Design review of a nanobody against the FkpA isomerase domain

A tryptophan lines the hydrophobic pocket of the target, the FKBP-type domain of the peptidyl-prolyl cis-trans isomerase FkpA from Escherichia coli O6:H1. This review compares variants of a 125-residue nanobody directed at that site. All structures and binding outcomes were predicted from modeled interfaces, and none was measured.

Target sequence: SDTVVVNYKGTLIDGKEFDNSYTRGEPLSFRLDGVIPGWTEGLKNIKKGGKIKLVIPPELAYGKAGVPGIPPNSTLVFDVELLDVK

Starting nanobody: EVQLVESGGGVVQPGGSLRLSCAASGFTLRHSDMYWYRQAAGIERELIASIIFGDIIYYVDSVKGRFTISRDNSENTMYLQMNSLRAEDTGLYYCAKGYSMIYRYRSGDELAKYWGQGTLVTVSS

In silico complex, binder last:
Amino acid sequence: SDTVVVNYKGTLIDGKEFDNSYTRGEPLSFRLDGVIPGWTEGLKNIKKGGKIKLVIPPELAYGKAGVPGIPPNSTLVFDVELLDVK
Amino acid sequence: EVQLVESGGGVVQPGGSLRLSCAASGFTLRHSDMYWYRQAAGIERELIASIIFGDIIYYVDSVKGRFTISRDNSENTMYLQMNSLRAEDTGLYYCAKGYSMIYRYRSGDELAKYWGQGTLVTVSS
């Protein structure tokens, strides 16, 4: 499985930011098969240096249950910059 | 070498208050998803409060209005202010540091990657 390195910002549909790699000062490195399905699908065809906005429905994220801090049935919006593919 | 050290537990009468502290080292607490859990005797550990990126705060219904989670970024420390304590709040209280939220969905104890040793809170008359 490919490992990718990204910068990203994540918000709820109302614009409330729940994650931001730029604020942490560190890009995220992860395996494409180890993340929520919306990221796995959304990042399949992006090339190094590419930027994409992902609008991820709850069934491809945290579903009806949500997680602490993300309400049930949340649509998530991510701005993702692909920095590297390893 | 992520470390979490809880303190502030003790014995308190019903209706009383305690403030728990979670001193963090090896990472920057303000940028992390952080949790408080508690465990009563004979029961599975339960999540009670969280503070994630952007200071988004969540409480379970049983503690809403009574407990307040906060953090002091200059001291790299998270707090749990517990007011109006009840006998059912007795238990071992843990702070925990979570995984990044984009990883595959996790629930219960699986939300947490690192755990403190716990601090005991006893509410008795």

Numbering runs sequentially along each chain and follows no antibody scheme. At the start, the binder's CDR3 placed Ile102 in the pocket against target Trp39, while CDR2 lay across target Phe18 and the loop around Pro68. Each step applied one mutation to the current lead, initially the starting design.

Step 1. M34V, in CDR1, came out behind in the prediction. Binder Met34 had no consistent contact with the target, and the valine variant could not be placed reliably, so the contacts left the result unexplained.

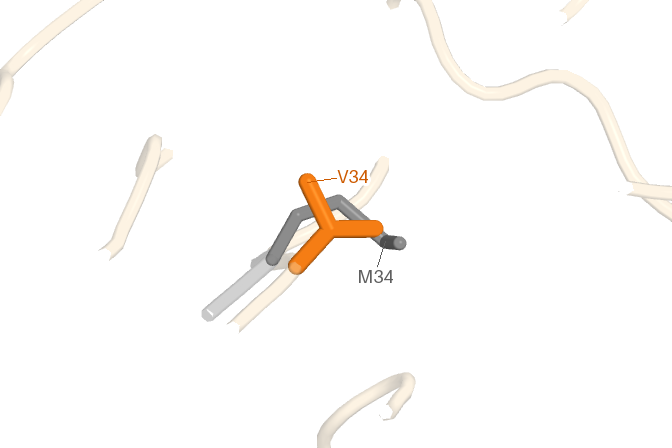
M34V is shown with the old side chain in gray and the new in orange; target residues, blue in close-ups, are too distant to appear here. Here and below, any dashes link polar atoms that lie close in one sampled model; the discussion ignores those that don't recur across predictions.

Step 2. Y103G, in CDR3, was disfavored by the calculation. Binder Tyr103 had rested against target Phe30, and with glycine the model found no dependable binding arrangement. Losing the aromatic packing was a plausible cause.

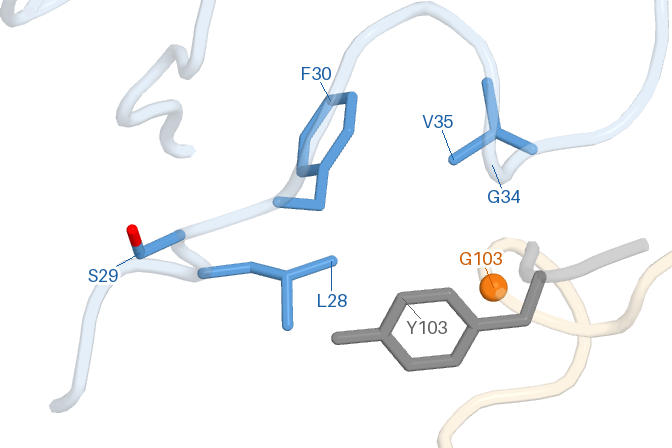
Y103G is shown near target Phe30, Gly34 and Val35.

Step 3. With F53L, in CDR2, predicted binding was weaker. Binder Phe53 had covered target Glu17 through Asn20, along with Thr23. The leucine variant's placement was too uncertain to reveal why, and the starting design remained the current lead.

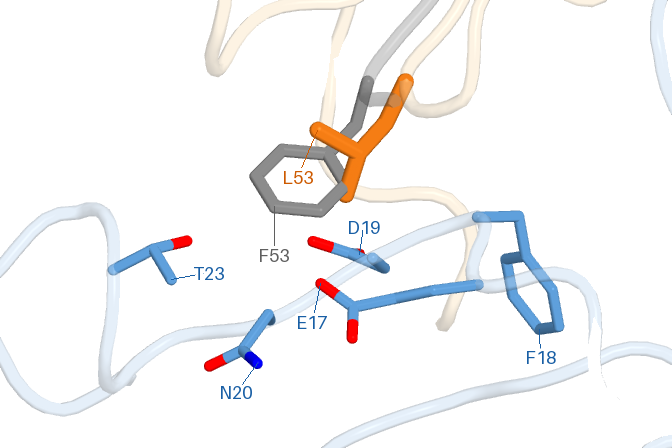
F53L is shown beside target Glu17 through Asn20 and Thr23.

Step 4. D33I, in CDR1, scored above the starting design and became the current lead. Neither residue touched the target consistently. Elsewhere, binder His31 gained a hydrogen bond to the backbone of target Thr23, the backbone of binder Met101 bonded to target Asp19, and binder Tyr103 reached target Val35. The benefit appeared indirect, perhaps from removing a negative charge near an acidic stretch of the target.

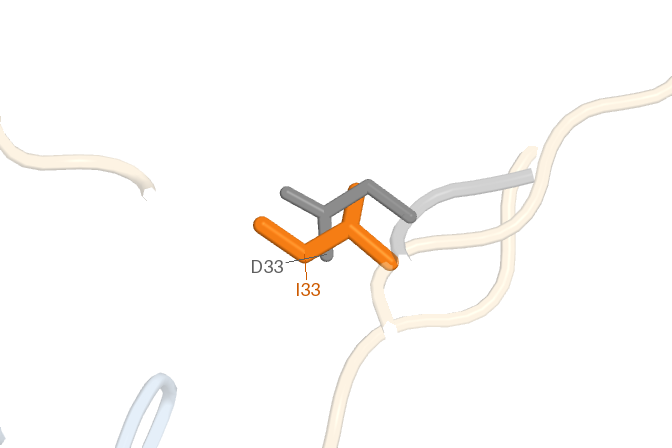
D33I is shown with no target residue near enough to draw.

Step 5. F53G had a positive predicted effect and was kept. The ring's packing gave way to backbone-to-backbone hydrogen bonds, from binder Gly53 to target Phe18 and from binder Gly54 to target Glu17. Binder Met101 also settled against target Asp19, although His31 lost its hydrogen bond. Glycine probably let CDR2 approach or bend in a way that neither phenylalanine nor leucine allowed.

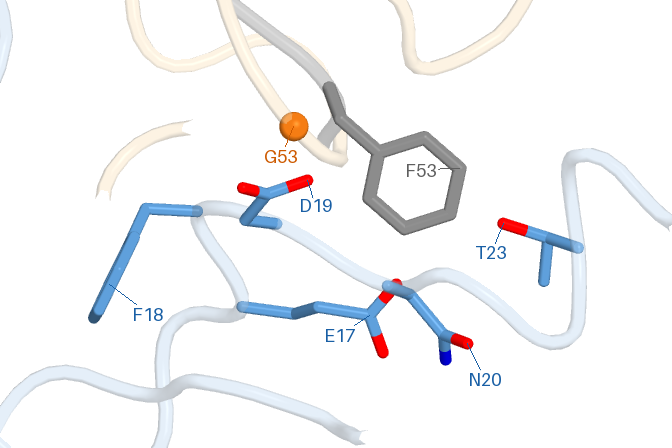
F53G is shown alongside target Glu17, Phe18 and Asp19.

Step 6. Y103R scored below the current lead. Arginine preserved a backbone hydrogen bond to target Tyr62 but gave up the tyrosine's packing against target Phe30 and Val35. New contacts elsewhere, including binder Arg104 against target Pro37, did not compensate. Together with Y103G, this suggested that the nonpolar patch suited an aromatic ring.

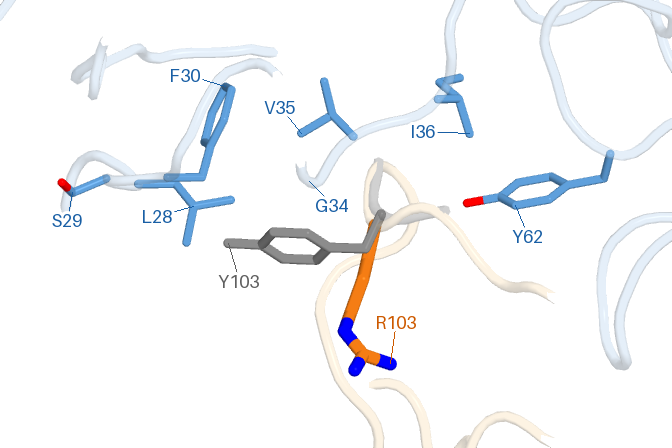
Y103R is shown with target Phe30, Val35 and Tyr62.

Step 7. The calculation disfavored I52W, in CDR2. Isoleucine had touched target Phe18 and Gly69; tryptophan added target Pro68 and Ile70, with a hydrogen bond to the Pro68 backbone. However, binder Met101 stopped packing against target Asp19, and binder Ile102 left target Tyr8. The bulky ring may have disturbed the seating of CDR3.

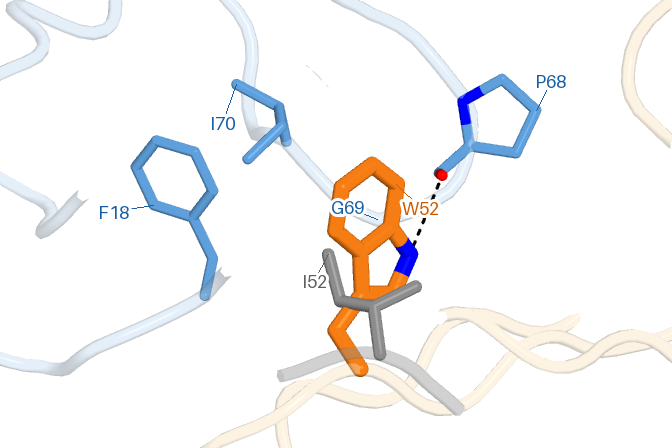
I52W is shown with target Phe18 and Pro68 through Ile70.

Step 8. I102L, in CDR3, had a negative predicted effect. Both isomers contacted target Tyr8, Leu28, Phe30, Val35, Trp39 and Phe78, and both made a backbone hydrogen bond with target Ile36. The contacts did not distinguish them, though isoleucine's branching may have fitted the pocket more closely.

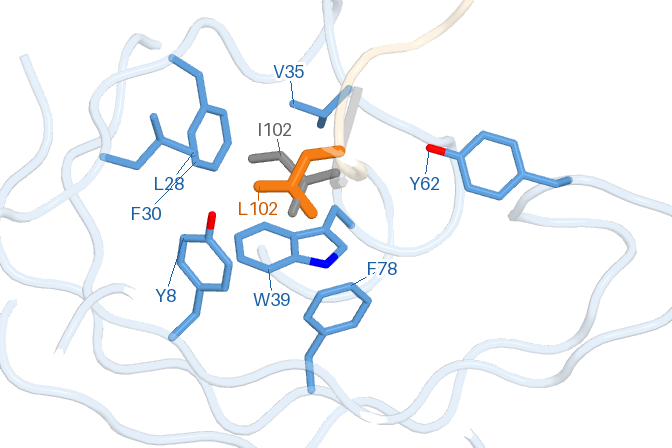
I102L is shown among target Tyr8, Phe30, Trp39 and Phe78.

Step 9. M101F, also in CDR3, came out behind in the prediction. Phenylalanine retained contact with target Phe18, Tyr62, Val67 and Ile70 and added a backbone hydrogen bond to Tyr62. It still bonded to target Asp19 but no longer packed against it. Flexible methionine probably followed this surface better than a rigid ring.

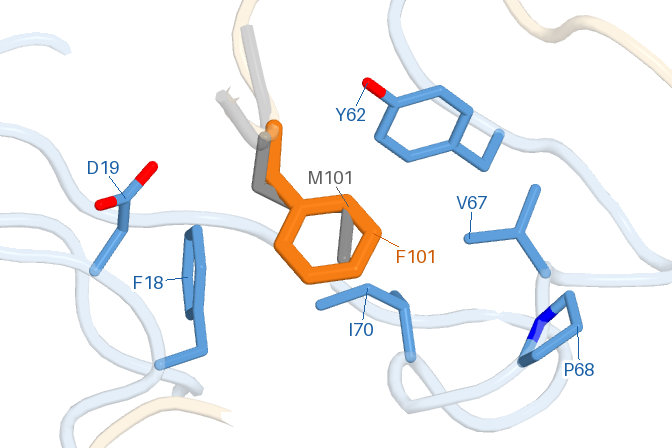
M101F is shown amid target Phe18, Asp19, Tyr62 and Ile70.

Step 10. Predicted binding was stronger with I52L, which was carried forward. Leucine kept the contacts with target Phe18 and Gly69 and reached target Ile70, while binder Ile33 came against target Asp19. Binder Met101 lost target Val67, and binder Arg104 lost its backbone bond with target Gly34. Moving the branch point outward may have improved the fit without tryptophan's bulk.

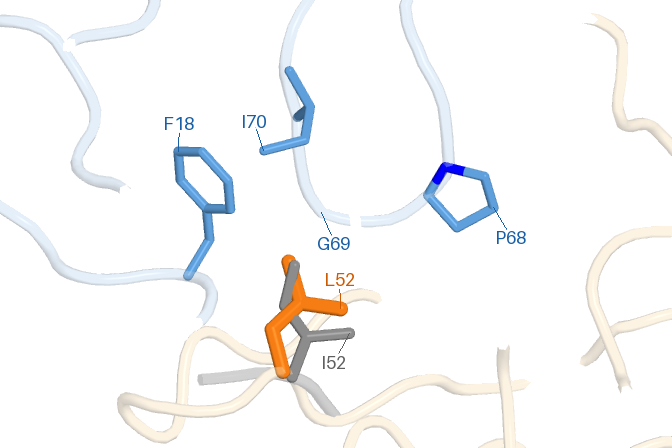
I52L is shown near target Phe18, Gly69 and Ile70.

Step 11. I102L, now in the presence of Leu52, scored below the current lead. Leucine held the backbone bond with target Ile36 but lost target Phe30, while binder Arg104 regained its bond with target Gly34. The same outcome in two backgrounds supported a preference for isoleucine's shape in the pocket.

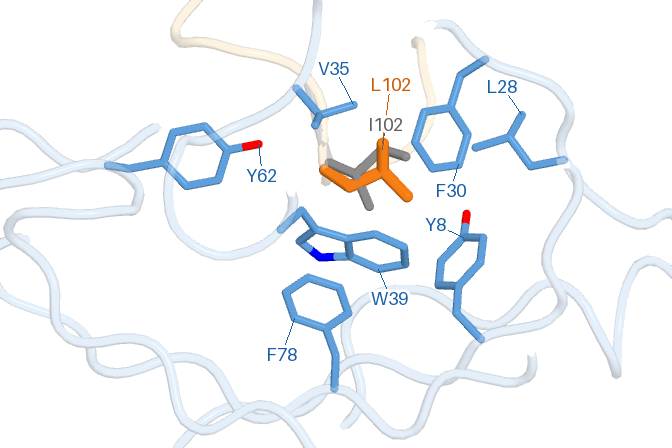
I102L is shown with target Leu28, Phe30, Val35 and Trp39.

Step 12. L52A made predicted binding far weaker. Alanine touched only target Phe18, falling short of Gly69 and Ile70. The backbone bond between binder Gly53 and target Phe18 also disappeared, as did the packing of binder Ile33 on target Asp19 and binder Met101 on target Tyr62. Despite some gains elsewhere, the small side chain seemed unable to support the surrounding interface.

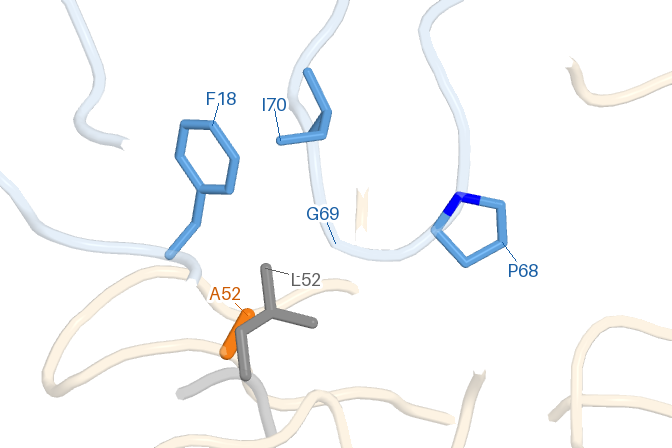
L52A is shown with target Phe18, Pro68, Gly69 and Ile70.

Step 13. L111F, in CDR3, was favored by the calculation and joined the current lead. Leucine had met only target Pro68, whereas phenylalanine covered Val67 as well, although binder Ile102 lost touch with target Tyr8. Aromatic rings often stack well on proline, and broader coverage of this nonpolar loop was a likely benefit.

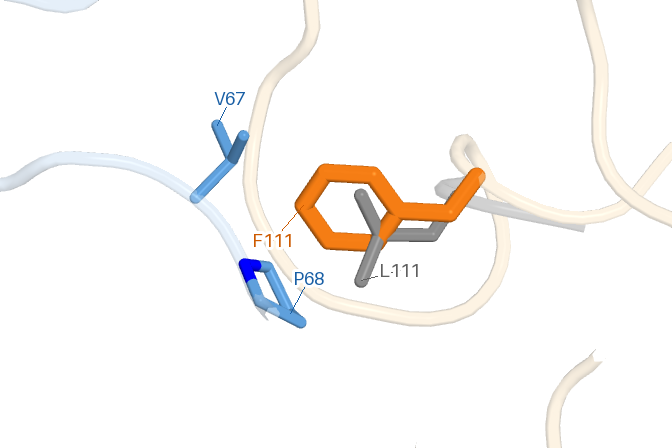
L111F is shown beside target Val67 and Pro68.

Step 14. For S100W, in CDR3, the predicted effect was negative. Serine had hydrogen-bonded to target Tyr8 and touched Leu28. Tryptophan spread over both, plus target Asp19, Ser21, Arg24 and Glu26, but the hydrogen bond vanished and binder Lys97 ended up near target Arg24. The missing bond and repulsion between positive charges may have outweighed the added packing.

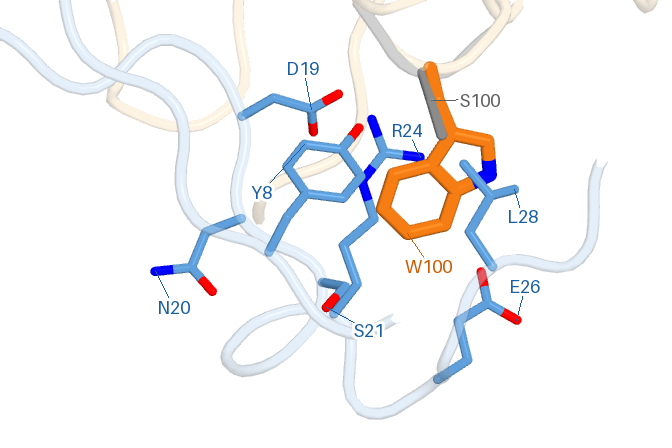
S100W is shown among target Tyr8, Asp19, Arg24 and Leu28.

Step 15. S50R, in CDR2, scored below the current lead. Serine had only grazed target Pro68 and Gly69, while arginine pressed against Pro68 and hydrogen-bonded to its backbone. CDR3 gained contacts too, but binder Phe111 lost Pro68, suggesting that arginine competed with it for the proline.

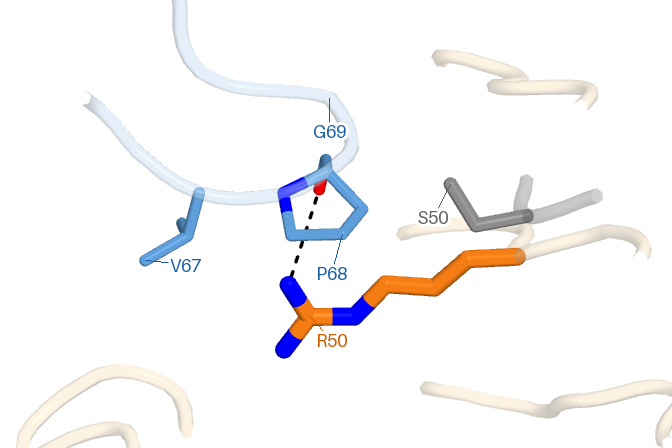
S50R is shown next to target Val67, Pro68 and Gly69.

Step 16. L52I, a return to the starting residue, was disfavored by the calculation. In this background both isomers touched just target Phe18 and Gly69, and the mutation restored binder Ile102's contact with target Tyr8. The contacts did not explain leucine's advantage, which therefore could not be credited simply to the Ile70 contact in step 10.

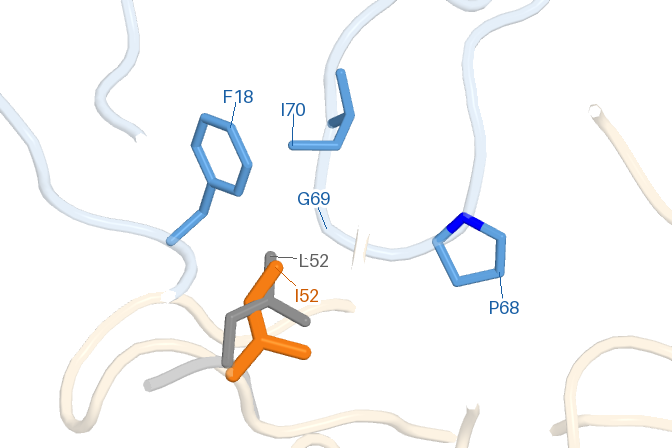
L52I is shown near target Phe18 and Pro68 through Ile70.

Step 17. I56T, in CDR2, came out far behind in the prediction. Isoleucine had lain against target Leu12, Lys16, Phe18 and Gly69. Threonine exchanged all of that for a hydrogen bond to the backbone of target Glu17, apparently a poor substitute for the buried nonpolar surface.

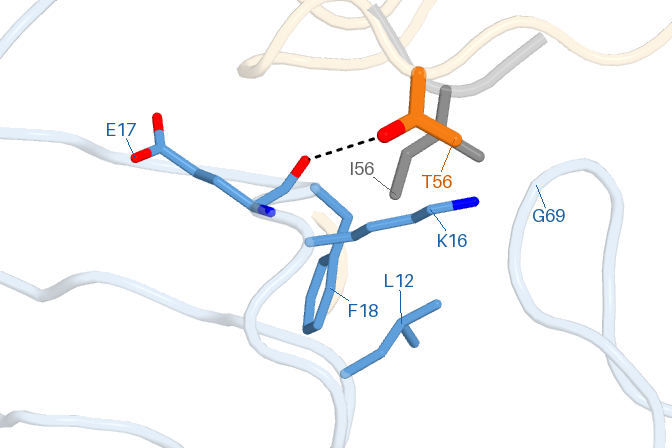
I56T is shown with target Leu12, Lys16, Glu17 and Phe18.

The best design was the one from step 13, carrying D33I, I52L, F53G and L111F. It scored far above the start, and its interface was modeled with confidence.

Final nanobody: EVQLVESGGGVVQPGGSLRLSCAASGFTLRHSIMYWYRQAAGIERELIASILGGDIIYYVDSVKGRFTISRDNSENTMYLQMNSLRAEDTGLYYCAKGYSMIYRYRSGDEFAKYWGQGTLVTVSS

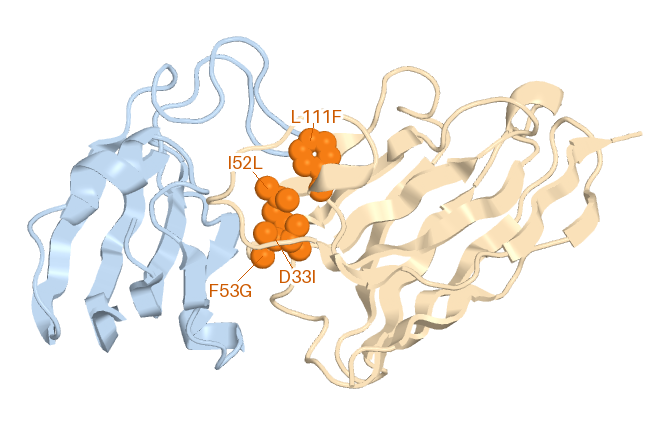
The final complex is shown with the target in pale blue, the binder in pale orange and side chains that differ from the start as orange spheres.

In CDR3, the predictions favored isoleucine at binder position 102, filling the pocket at target Trp39 while its backbone bonded to target Ile36. Around it they preferred a small hydrogen-bonding serine at 100, a flexible methionine at 101 and an aromatic tyrosine at 103, with phenylalanine at 111 over target Val67 and Pro68. In CDR2, they favored medium-sized aliphatic side chains around target Phe18, namely leucine at 52 and isoleucine at 56, and glycine at 53 for backbone pairing. In CDR1, they preferred isoleucine to aspartate at 33 and methionine to valine at 34.

The largest predicted penalties came from shrinking binder position 52 to alanine and placing polar threonine at 56. The calculations also argued against leucine at 102, arginine at 50, and tryptophan at 52 or 100, even though those bulky side chains made contacts of their own that the smaller ones lacked.